# Worked problems in binding a bacterial universal stress protein

The target is a universal stress protein from bacteria, a member of a family widely linked to survival under stress.

Target sequence: MKILLAVDGSPCSKLAIDSIATRAWPTETLFKVITVLEPFHPELAGWHSGYVPLAIEAQQERLDEATTLVEETAERLWQCLKAEEKQLTADSKPVAIEVLEGNVKERIVECAREWHADMIVMGSHGRQGIEKLFLGSVSQAVLTEAPCSVEIVKRNSEK

The binder is a single chain of 80 residues.

Starting binder sequence: GLYDEDEYDTIWKNKDGDLYLILINYKTNEVKAYPIKLDEDDGSYEYDEDEFYTEQVSKEDLYKNLHEIIEKAIEEIKAQ

Predicted structure:
Amino acid sequence: MKILLAVDGSPCSKLAIDSIATRAWPTETLFKVITVLEPFHPELAGWHSGYVPLAIEAQQERLDEATTLVEETAERLWQCLKAEEKQLTADSKPVAIEVLEGNVKERIVECAREWHADMIVMGSHGRQGIEKLFLGSVSQAVLTEAPCSVEIVKRNSEK
Amino acid sequence: GLYDEDEYDTIWKNKDGDLYLILINYKTNEVKAYPIKLDEDDGSYEYDEDEFYTEQVSKEDLYKNLHEIIEKAIEEIKAQ
């Protein structure tokens, strides 16, 4: 079974990680943790070409943060999976990671298709949205367009 | 407000493309499923609170068999 976990560091994303980490999975289950960076477009923001070096620096900082996010998420997930499997074989595979760049919903769906994911797991909202009966725009698009099963993990808000 | 720290909600798309709200309560070991409709214009979803399937399972089953329990709940609500 191949599980694609899409993360962005939001509270809903952290709940999705916890949901995966607290389950027993078949021994041959493979995990991949991804995040997607949207490109910065200085020309669309009214910046002239003299600001391009600052835009490159800002993008590298975002890439470094995204890399840290997927590395820490994968390490946390691996430690939980390893703690549950006292009978790990020499062929046990670590959690794969990738930082993608582009349109968030498109890269998630494309990655799921190319990797042949059986399921996508993600949070319902990004860093700016937390609503009980609503899904974020990325979650809606993934539910509509994904070639596989999808699990959207929501914050348990006030009852 | 009070939090139920052992309960969470998930939205599931099954292999047929149908959508469900799945409530998992780790305090009571209950799994509840509702069919839902998503409004693609604003991202809201709705469900009939009276149209559901529920099952209480063992704590060990929630841990070991959650995926199968959810798939069963979806099949049971579809059969209603």

Every structure and every outcome here is computed: a structure prediction model scores the interface, and no laboratory assay has tested any of it.

The target's site combines a strand, S149 to K154, with a loop running through K132, L133, F134 and L135. Helix residues such as S19, T22, Q140 and L143 lie around them. It offers greasy side chains, exposed backbone and some charge.

In the starting model, the binder's first strand (E7 to K13) runs along the target's strand, sharing backbone hydrogen bonds. The binder's G43, S44 and Y45 meet the 132–135 loop, while its Y63 and L66 reach the target's T22 and R23. Each candidate below alters the template, meaning the best design so far.

## I11F

Could you kindly advise me whether I11F weakens or strengthens the binder's predicted grip on the target? It weakens it, by a large margin, so the template stays as it was.

In the template, the binder's I11 sits mid-strand, touching the target's L143, I152 and K154 and pairing backbone to backbone with I152. With F11, the model no longer places this residue reliably. Phenylalanine is also greasy, so the likely problem is size: the flat ring may be too large for the space isoleucine fills.

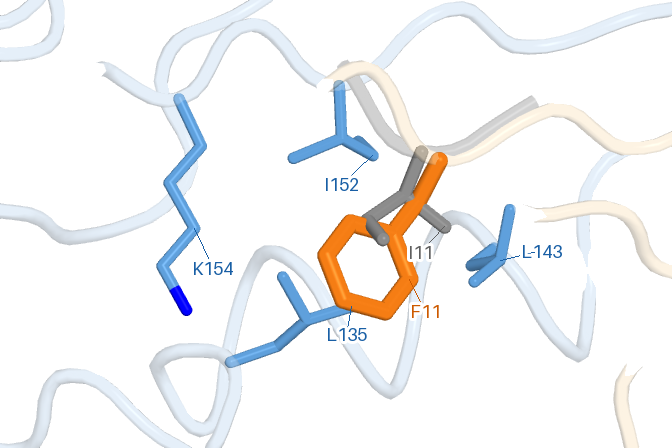
Close-up of I11F, with the old side chain gray, the new one orange, and the target's residues, including L143, I152 and K154, blue. These views use one predicted model apiece and draw its polar contacts as dashes; the text goes by what most predictions agree on, which may be fewer bonds.

## I11G

Would the I11G candidate hurt the binder's predicted grip on the target? Yes, it would weaken it, and the template is kept.

Here the side chain disappears. The binder's G11 keeps only a slight contact with the target's I152, and the whole pose shifts. The binder's D9 gives up its backbone pairing with K154 and forms a salt bridge with R155 instead, while T10 picks up a backbone pairing with K154. These new bonds do not make up the predicted loss, probably because glycine has no greasy surface to offer L143 and I152.

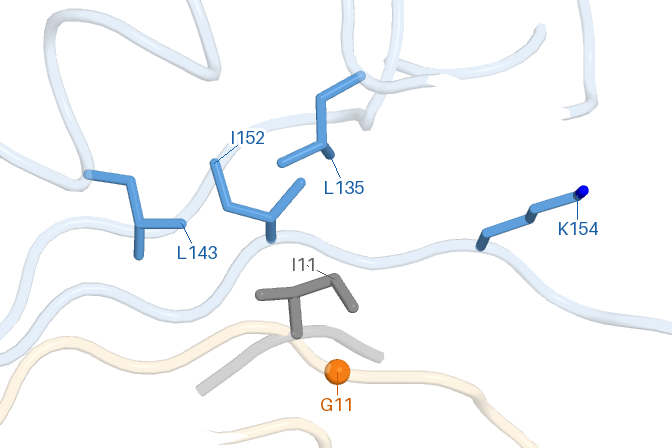
Close-up of I11G, with the target's L135, L143, I152 and K154.

## Y45H

Could you give me your best estimate of whether Y45H strengthens, weakens or preserves predicted binding? It preserves it, by this estimate, and the template is unchanged.

The binder's Y45 lies on its fifth strand, against the target's L133, L135 and K154, with a side-chain hydrogen bond to the backbone of K132. H45 gives up L135 and K154 but keeps the backbone pairing with L133, and its side chain now bonds to L133's backbone. Histidine is also a ring that can hydrogen-bond, which may be why the swap is tolerated.

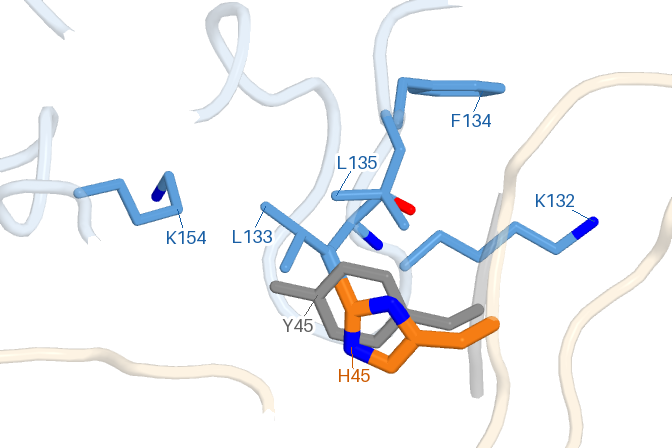
Close-up of Y45H, with the target's K132, L133, L135 and K154 among the residues drawn.

## Y8E + E40R

Judge the Y8E + E40R candidate: does predicted binding to the target drop? No, it holds steady, and the template remains.

The binder's Y8, on the first strand, bonds to the target's S19 and rests on S19 and V153. E8 keeps the bond to S19 but loses the contact with V153 and sits near E151, which carries the same negative charge. At position 40, both the old glutamate and the new arginine touch the target's Q140 and T144 only lightly. The surviving bond to S19 may offset the poorer surroundings, but the two changes cannot be separated.

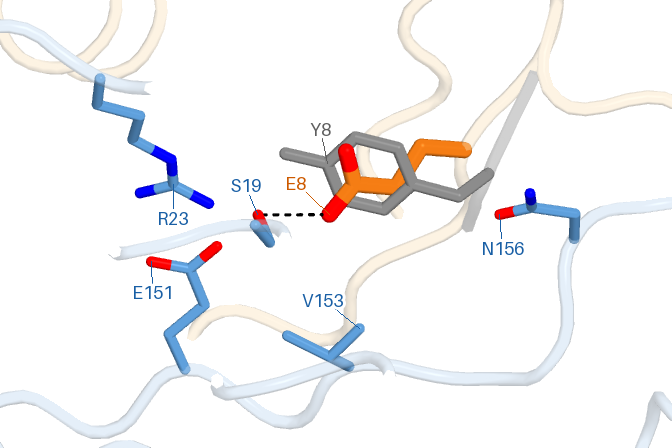
Close-up of Y8E from the Y8E + E40R candidate, with the target's S19, E151 and V153 among the residues drawn.

## K13Q

Does K13Q make this a weaker binder of the target, as predicted? No, binding is essentially unchanged, and the template stays.

The binder's K13 ends the stretch of strand that pairs with the target, sharing backbone bonds with V150. Its side chain bonds to the backbone of L143 and A146. Q13 keeps the V150 pairing and the bond to L143 but loses the one to A146. Glutamine is shorter and uncharged yet still polar, so it can plausibly do most of lysine's work here.

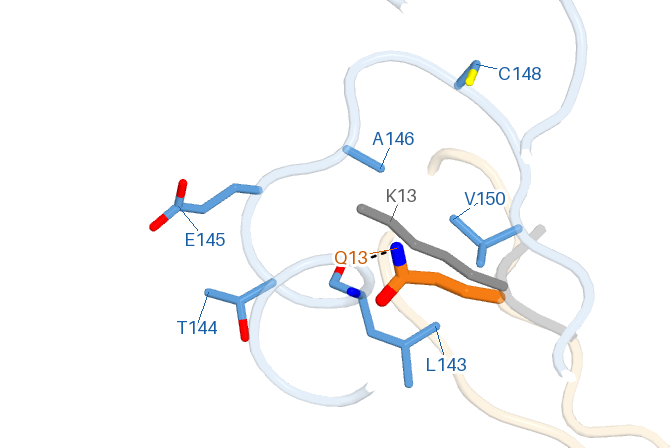
Close-up of K13Q, with the target's L143, A146 and V150 among the residues drawn.

## E7Q + I11T

Could you kindly advise me whether E7Q + I11T weakens or strengthens the predicted grip? It weakens it, and the template is retained.

The binder's E7 makes a backbone hydrogen bond to the target's N156; Q7 rests against N156 without that bond. T11 keeps the backbone pairing with I152 and still touches L143 and I152, but no longer reaches K154. Threonine is smaller and more polar than isoleucine, which may suit this greasy spot less well. Since both changes arrive together, neither can be blamed alone.

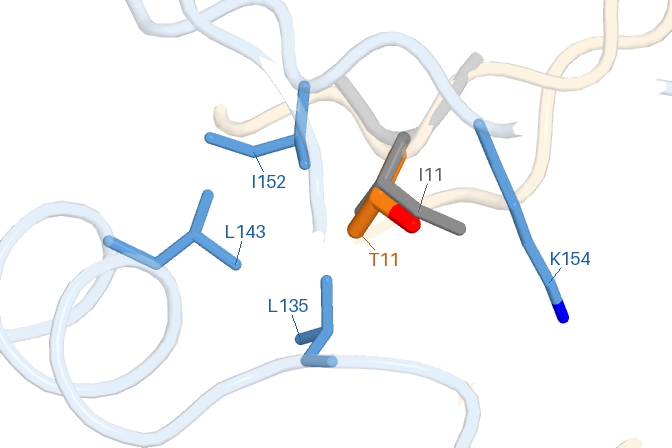
Close-up of I11T from the E7Q + I11T candidate, with the target's L135, L143, I152 and K154.

## Y47F

Would the Y47F candidate hurt the binder's predicted grip? No, binding should hold steady, and the template does not change.

The binder's Y47 sits in a loop just past the fifth strand, grazing the target's L133. F47 does the same. The change removes only a hydroxyl group, and that group makes no bond to the target in the template, which probably explains the flat result.

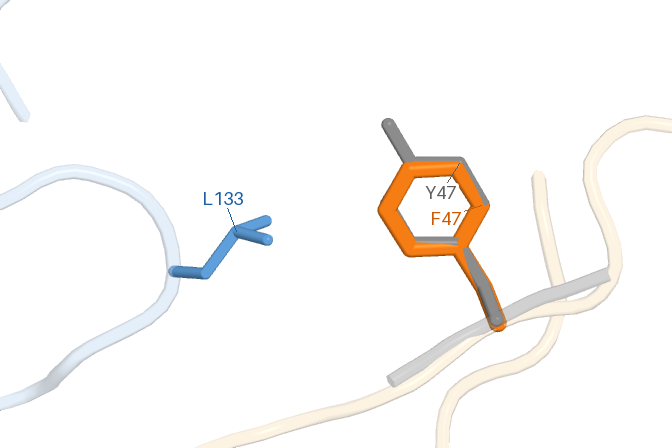
Close-up of Y47F, with the target's L133.

## E7V

Could you give me your best estimate of whether E7V strengthens, weakens or preserves predicted binding? It preserves it, by this estimate, and the template stands.

The binder's E7 meets the target's N156 through its backbone, and V7 makes the same backbone bond. A bond of this kind does not depend directly on the side chain, so losing glutamate's charge plausibly costs little.

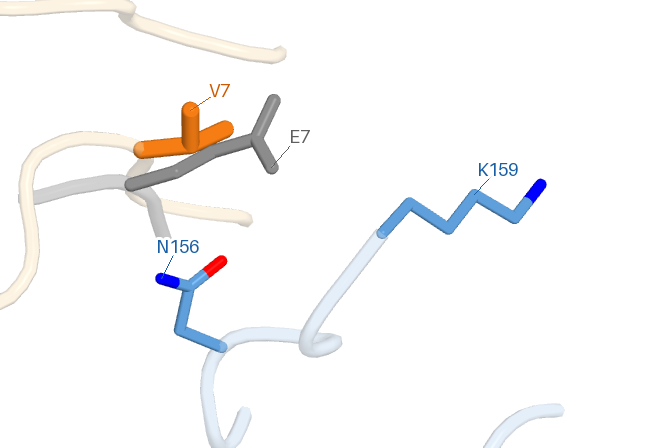
Close-up of E7V, with the target's N156 and K159.

## T10N + S44T

Judge the T10N + S44T candidate: does predicted binding drop? Yes, it drops, and the template is kept.

The binder's T10 leans on the target's V153 from the first strand. N10 turns to E151 instead, with a hydrogen bond. On the fifth strand, T44 stays against F134 just as S44 did, but the neighboring Y45 loses its backbone pairing with L133. That lost pairing may account for the decline, though the contacts do not show which change causes it.

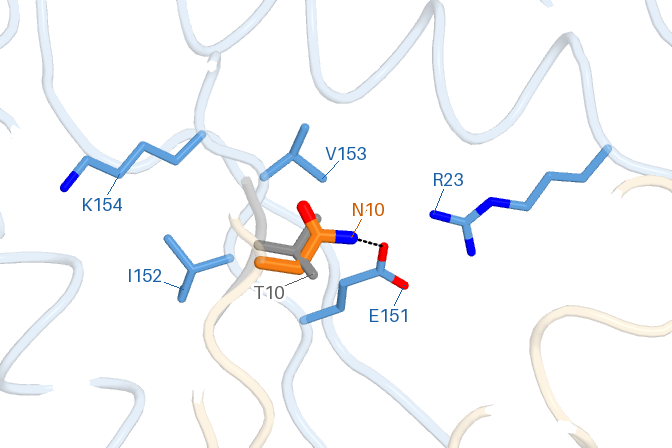
Close-up of T10N from the T10N + S44T candidate, with the target's E151 and V153 among the residues drawn.

## T10V

Does T10V make this a weaker binder, as predicted? No, a stronger one, and V10 joins the template.

The binder's V10 touches the target's E151 rather than V153. Nearby, the side chain of E7 gains a hydrogen bond to N156, while I11 loses its contact with K154. Valine is close to threonine in size but has no polar group needing a partner, which may help in this strand. The contacts alone do not fully explain the gain.

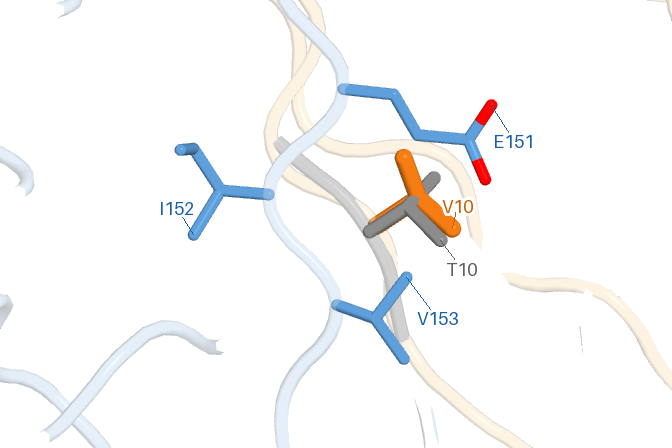
Close-up of T10V, with the target's E151, I152 and V153.

## D9E + W12M

Could you kindly advise me whether D9E + W12M weakens or strengthens the predicted grip? It weakens it, and the template with V10 carries on.

The binder's E9 keeps D9's backbone pairing with the target's K154 and adds a salt bridge to it. M12 keeps W12's contact with E151 but loses the one with M119. Methionine lacks tryptophan's broad aromatic surface, a plausible cost that the new salt bridge does not cover. The pair was tested together, so the blame remains shared.

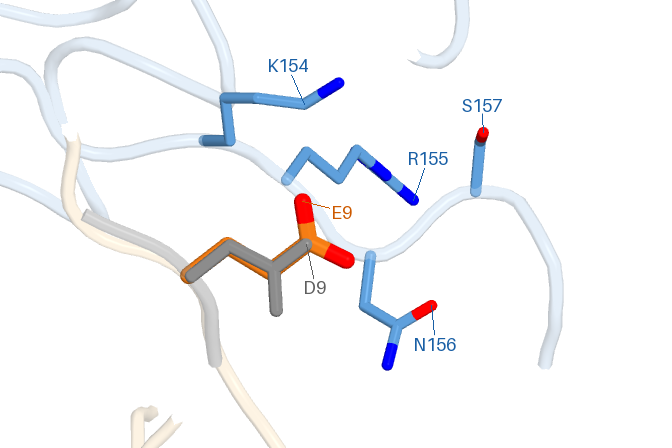
Close-up of D9E from the D9E + W12M candidate, with the target's K154, R155 and N156 among the residues drawn.

## L38Y + K64R

Would the L38Y + K64R candidate hurt the predicted grip? No, it would improve it, and both changes enter the template.

The binder's L38, on its fourth strand, only grazes the target's L135 and L143, whereas Y38 lies firmly against Q140. On the helix, R64 touches A24 as lightly as K64 did. The pose shifts: the binder's I11 and L21 reach L133 and D9 gains a salt bridge with K154, while G43 loses its backbone bonds to L135 and Q140. Tyrosine's larger surface may help, but this candidate cannot separate its effect from arginine's.

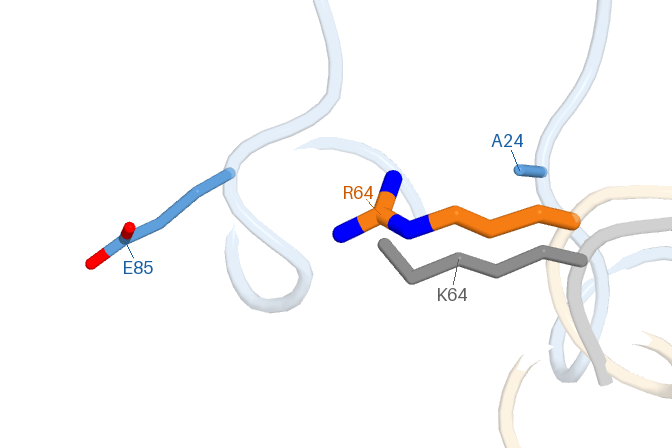
Close-up of K64R from the L38Y + K64R candidate, with the target's A24 and E85.

## L19N

Could you give me your best estimate of whether L19N strengthens, weakens or preserves predicted binding? It weakens it, by this estimate, and the template is unchanged.

The binder's L19 sits in a loop, lightly touching the target's L143, and N19 touches it just as lightly. The larger effect is elsewhere: the pose shifts, and D9 loses both its backbone pairing and its salt bridge with K154. Asparagine's polar side chain may be a poorer neighbor for greasy L143.

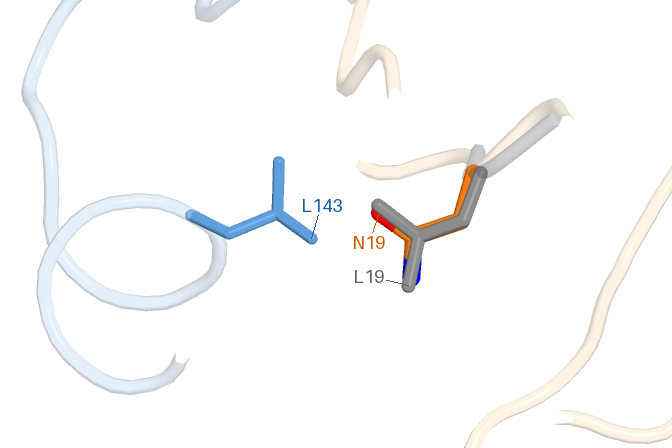
Close-up of L19N, with the target's L143.

## G43V

Judge the G43V candidate: does predicted binding drop? Yes, it drops, and the template is kept.

The binder's G43 now only brushes the target's F134, and V43 does the same. Further away, L21 loses L133, and Y63 trades its backbone pairing with A24 for a backbone bond to T22. Valine adds bulk where glycine has none, which may disturb the surrounding fit, though the direct contacts do not show how.

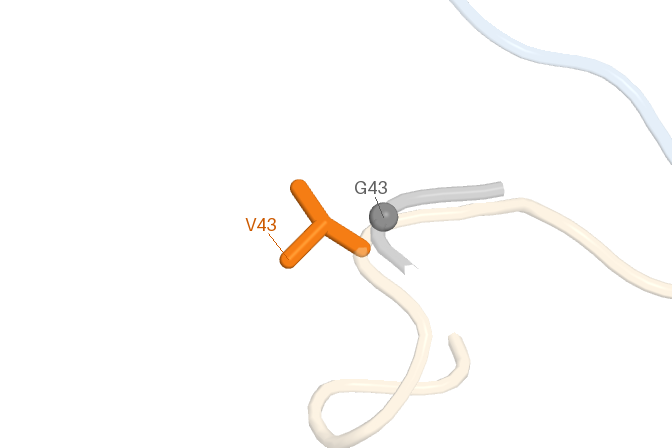
Close-up of G43V, where no target residue is close enough to be drawn.

## Y38L

Does Y38L make this a weaker binder, as predicted? Yes, weaker, and Y38 stays in the template.

This change restores the original leucine while leaving R64 in place, so it isolates position 38. The binder's L38 loses the target's Q140 and only grazes L135. G43 regains its backbone bonds to L135 and Q140, but I11 and L21 lose L133, and D9 loses its salt bridge with K154. Tyrosine's larger, partly polar surface probably suits Q140 better.

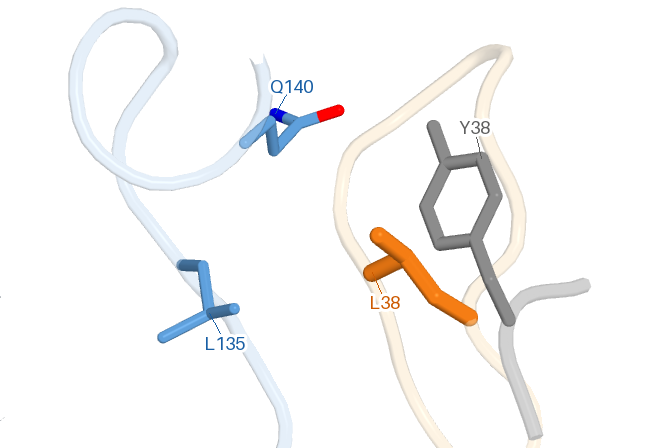
Close-up of Y38L, with the target's L135 and Q140.

## L19P

Could you kindly advise me whether L19P weakens or strengthens the predicted grip? It strengthens it, and P19 enters the template.

The binder's P19 still makes only a light contact with the target's L143. Elsewhere, E7 settles against N156, and K15 reaches C148 and makes a backbone bond to S149. In exchange, D9 loses its salt bridge with K154, and I11 loses side-chain contact with L135 and I152. Proline stays nonpolar, unlike asparagine, and stiffens the loop, which may help hold the binder in shape.

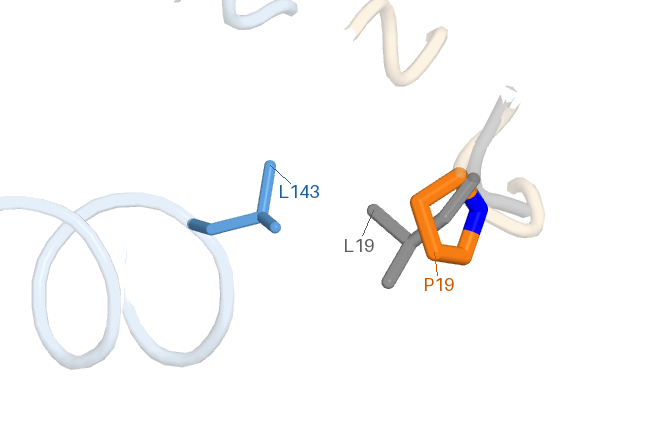
Close-up of L19P, with the target's L143.

## E7Q

Would the E7Q candidate hurt the predicted grip? No, binding should hold steady, and the template stays.

The binder's E7 now has a hydrogen bond to the target's N156 and rests against it. Q7 keeps no lasting contact with the target, yet the prediction barely moves. This edge of the strand may simply contribute little; the contacts alone would have suggested a loss.

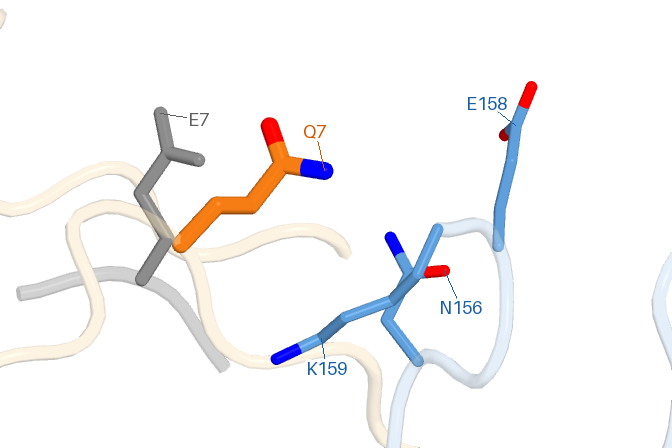
Close-up of E7Q, with the target's N156, E158 and K159.

## I36A + Y47E

Could you give me your best estimate of whether I36A + Y47E strengthens, weakens or preserves predicted binding? It weakens it severely, by this estimate, and the template stands.

In the current template, the binder's I36 rests on the target's L133, and Y47 pairs backbone to backbone with E131 while covering E131, K132 and L133. A36 and E47 both lose lasting contact, the pose shifts, and the salt bridge between the binder's E46 and K132 goes too. Losing two bulky side chains beside L133 is a likely cause, but their shares cannot be separated.

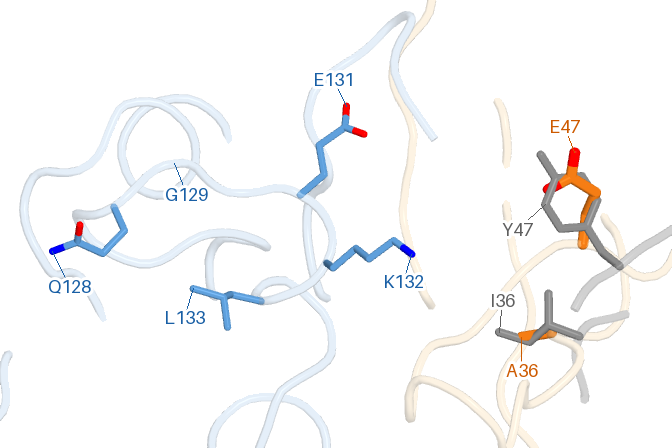
Close-up of I36A + Y47E, with the target's E131, K132 and L133 among the residues drawn.

## The best design

The best design is the template after L19P. It carries T10V, L19P, L38Y and K64R, and is predicted to bind far better than the starting binder.

Final binder sequence: GLYDEDEYDVIWKNKDGDPYLILINYKTNEVKAYPIKYDEDDGSYEYDEDEFYTEQVSKEDLYRNLHEIIEKAIEEIKAQ

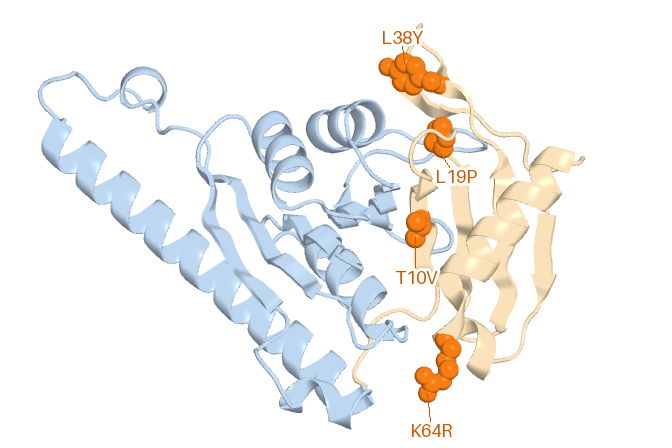
The whole final complex, with the target pale blue, the binder pale orange, and the side chains that differ from the start shown as orange spheres.

## What this target wants from a binder

The predictions favor a binder strand that pairs with the target's 149–154 strand. At its center, position 11 favors isoleucine: phenylalanine and glycine both score worse, and threonine does so alongside E7Q. Position 10 favors valine over threonine; asparagine fares poorly, though only tested with S44T. Keeping W12 is prudent, but its loss was tested only alongside D9E.

Against the target's 131–135 loop and nearby Q140, the predictions favor tyrosine at position 38 and glycine at 43. Position 45 accepts tyrosine or histidine. Bulky I36 and Y47 look worth keeping, since replacing both together is very costly, while Y47F was harmless in an earlier template. Position 19, near L143, favors proline over leucine, and leucine over asparagine.

Other positions are forgiving: glutamate, glutamine or valine at 7, and lysine or glutamine at 13. Y8E also passes, though only alongside E40R. R64 belongs to the best design, but its own contribution is unknown.

The predictions advise against oversized or missing side chains at position 11, added bulk at 43, and polar asparagine at 19. They also caution against counting bonds: several candidates gain a hydrogen bond or salt bridge and still score worse.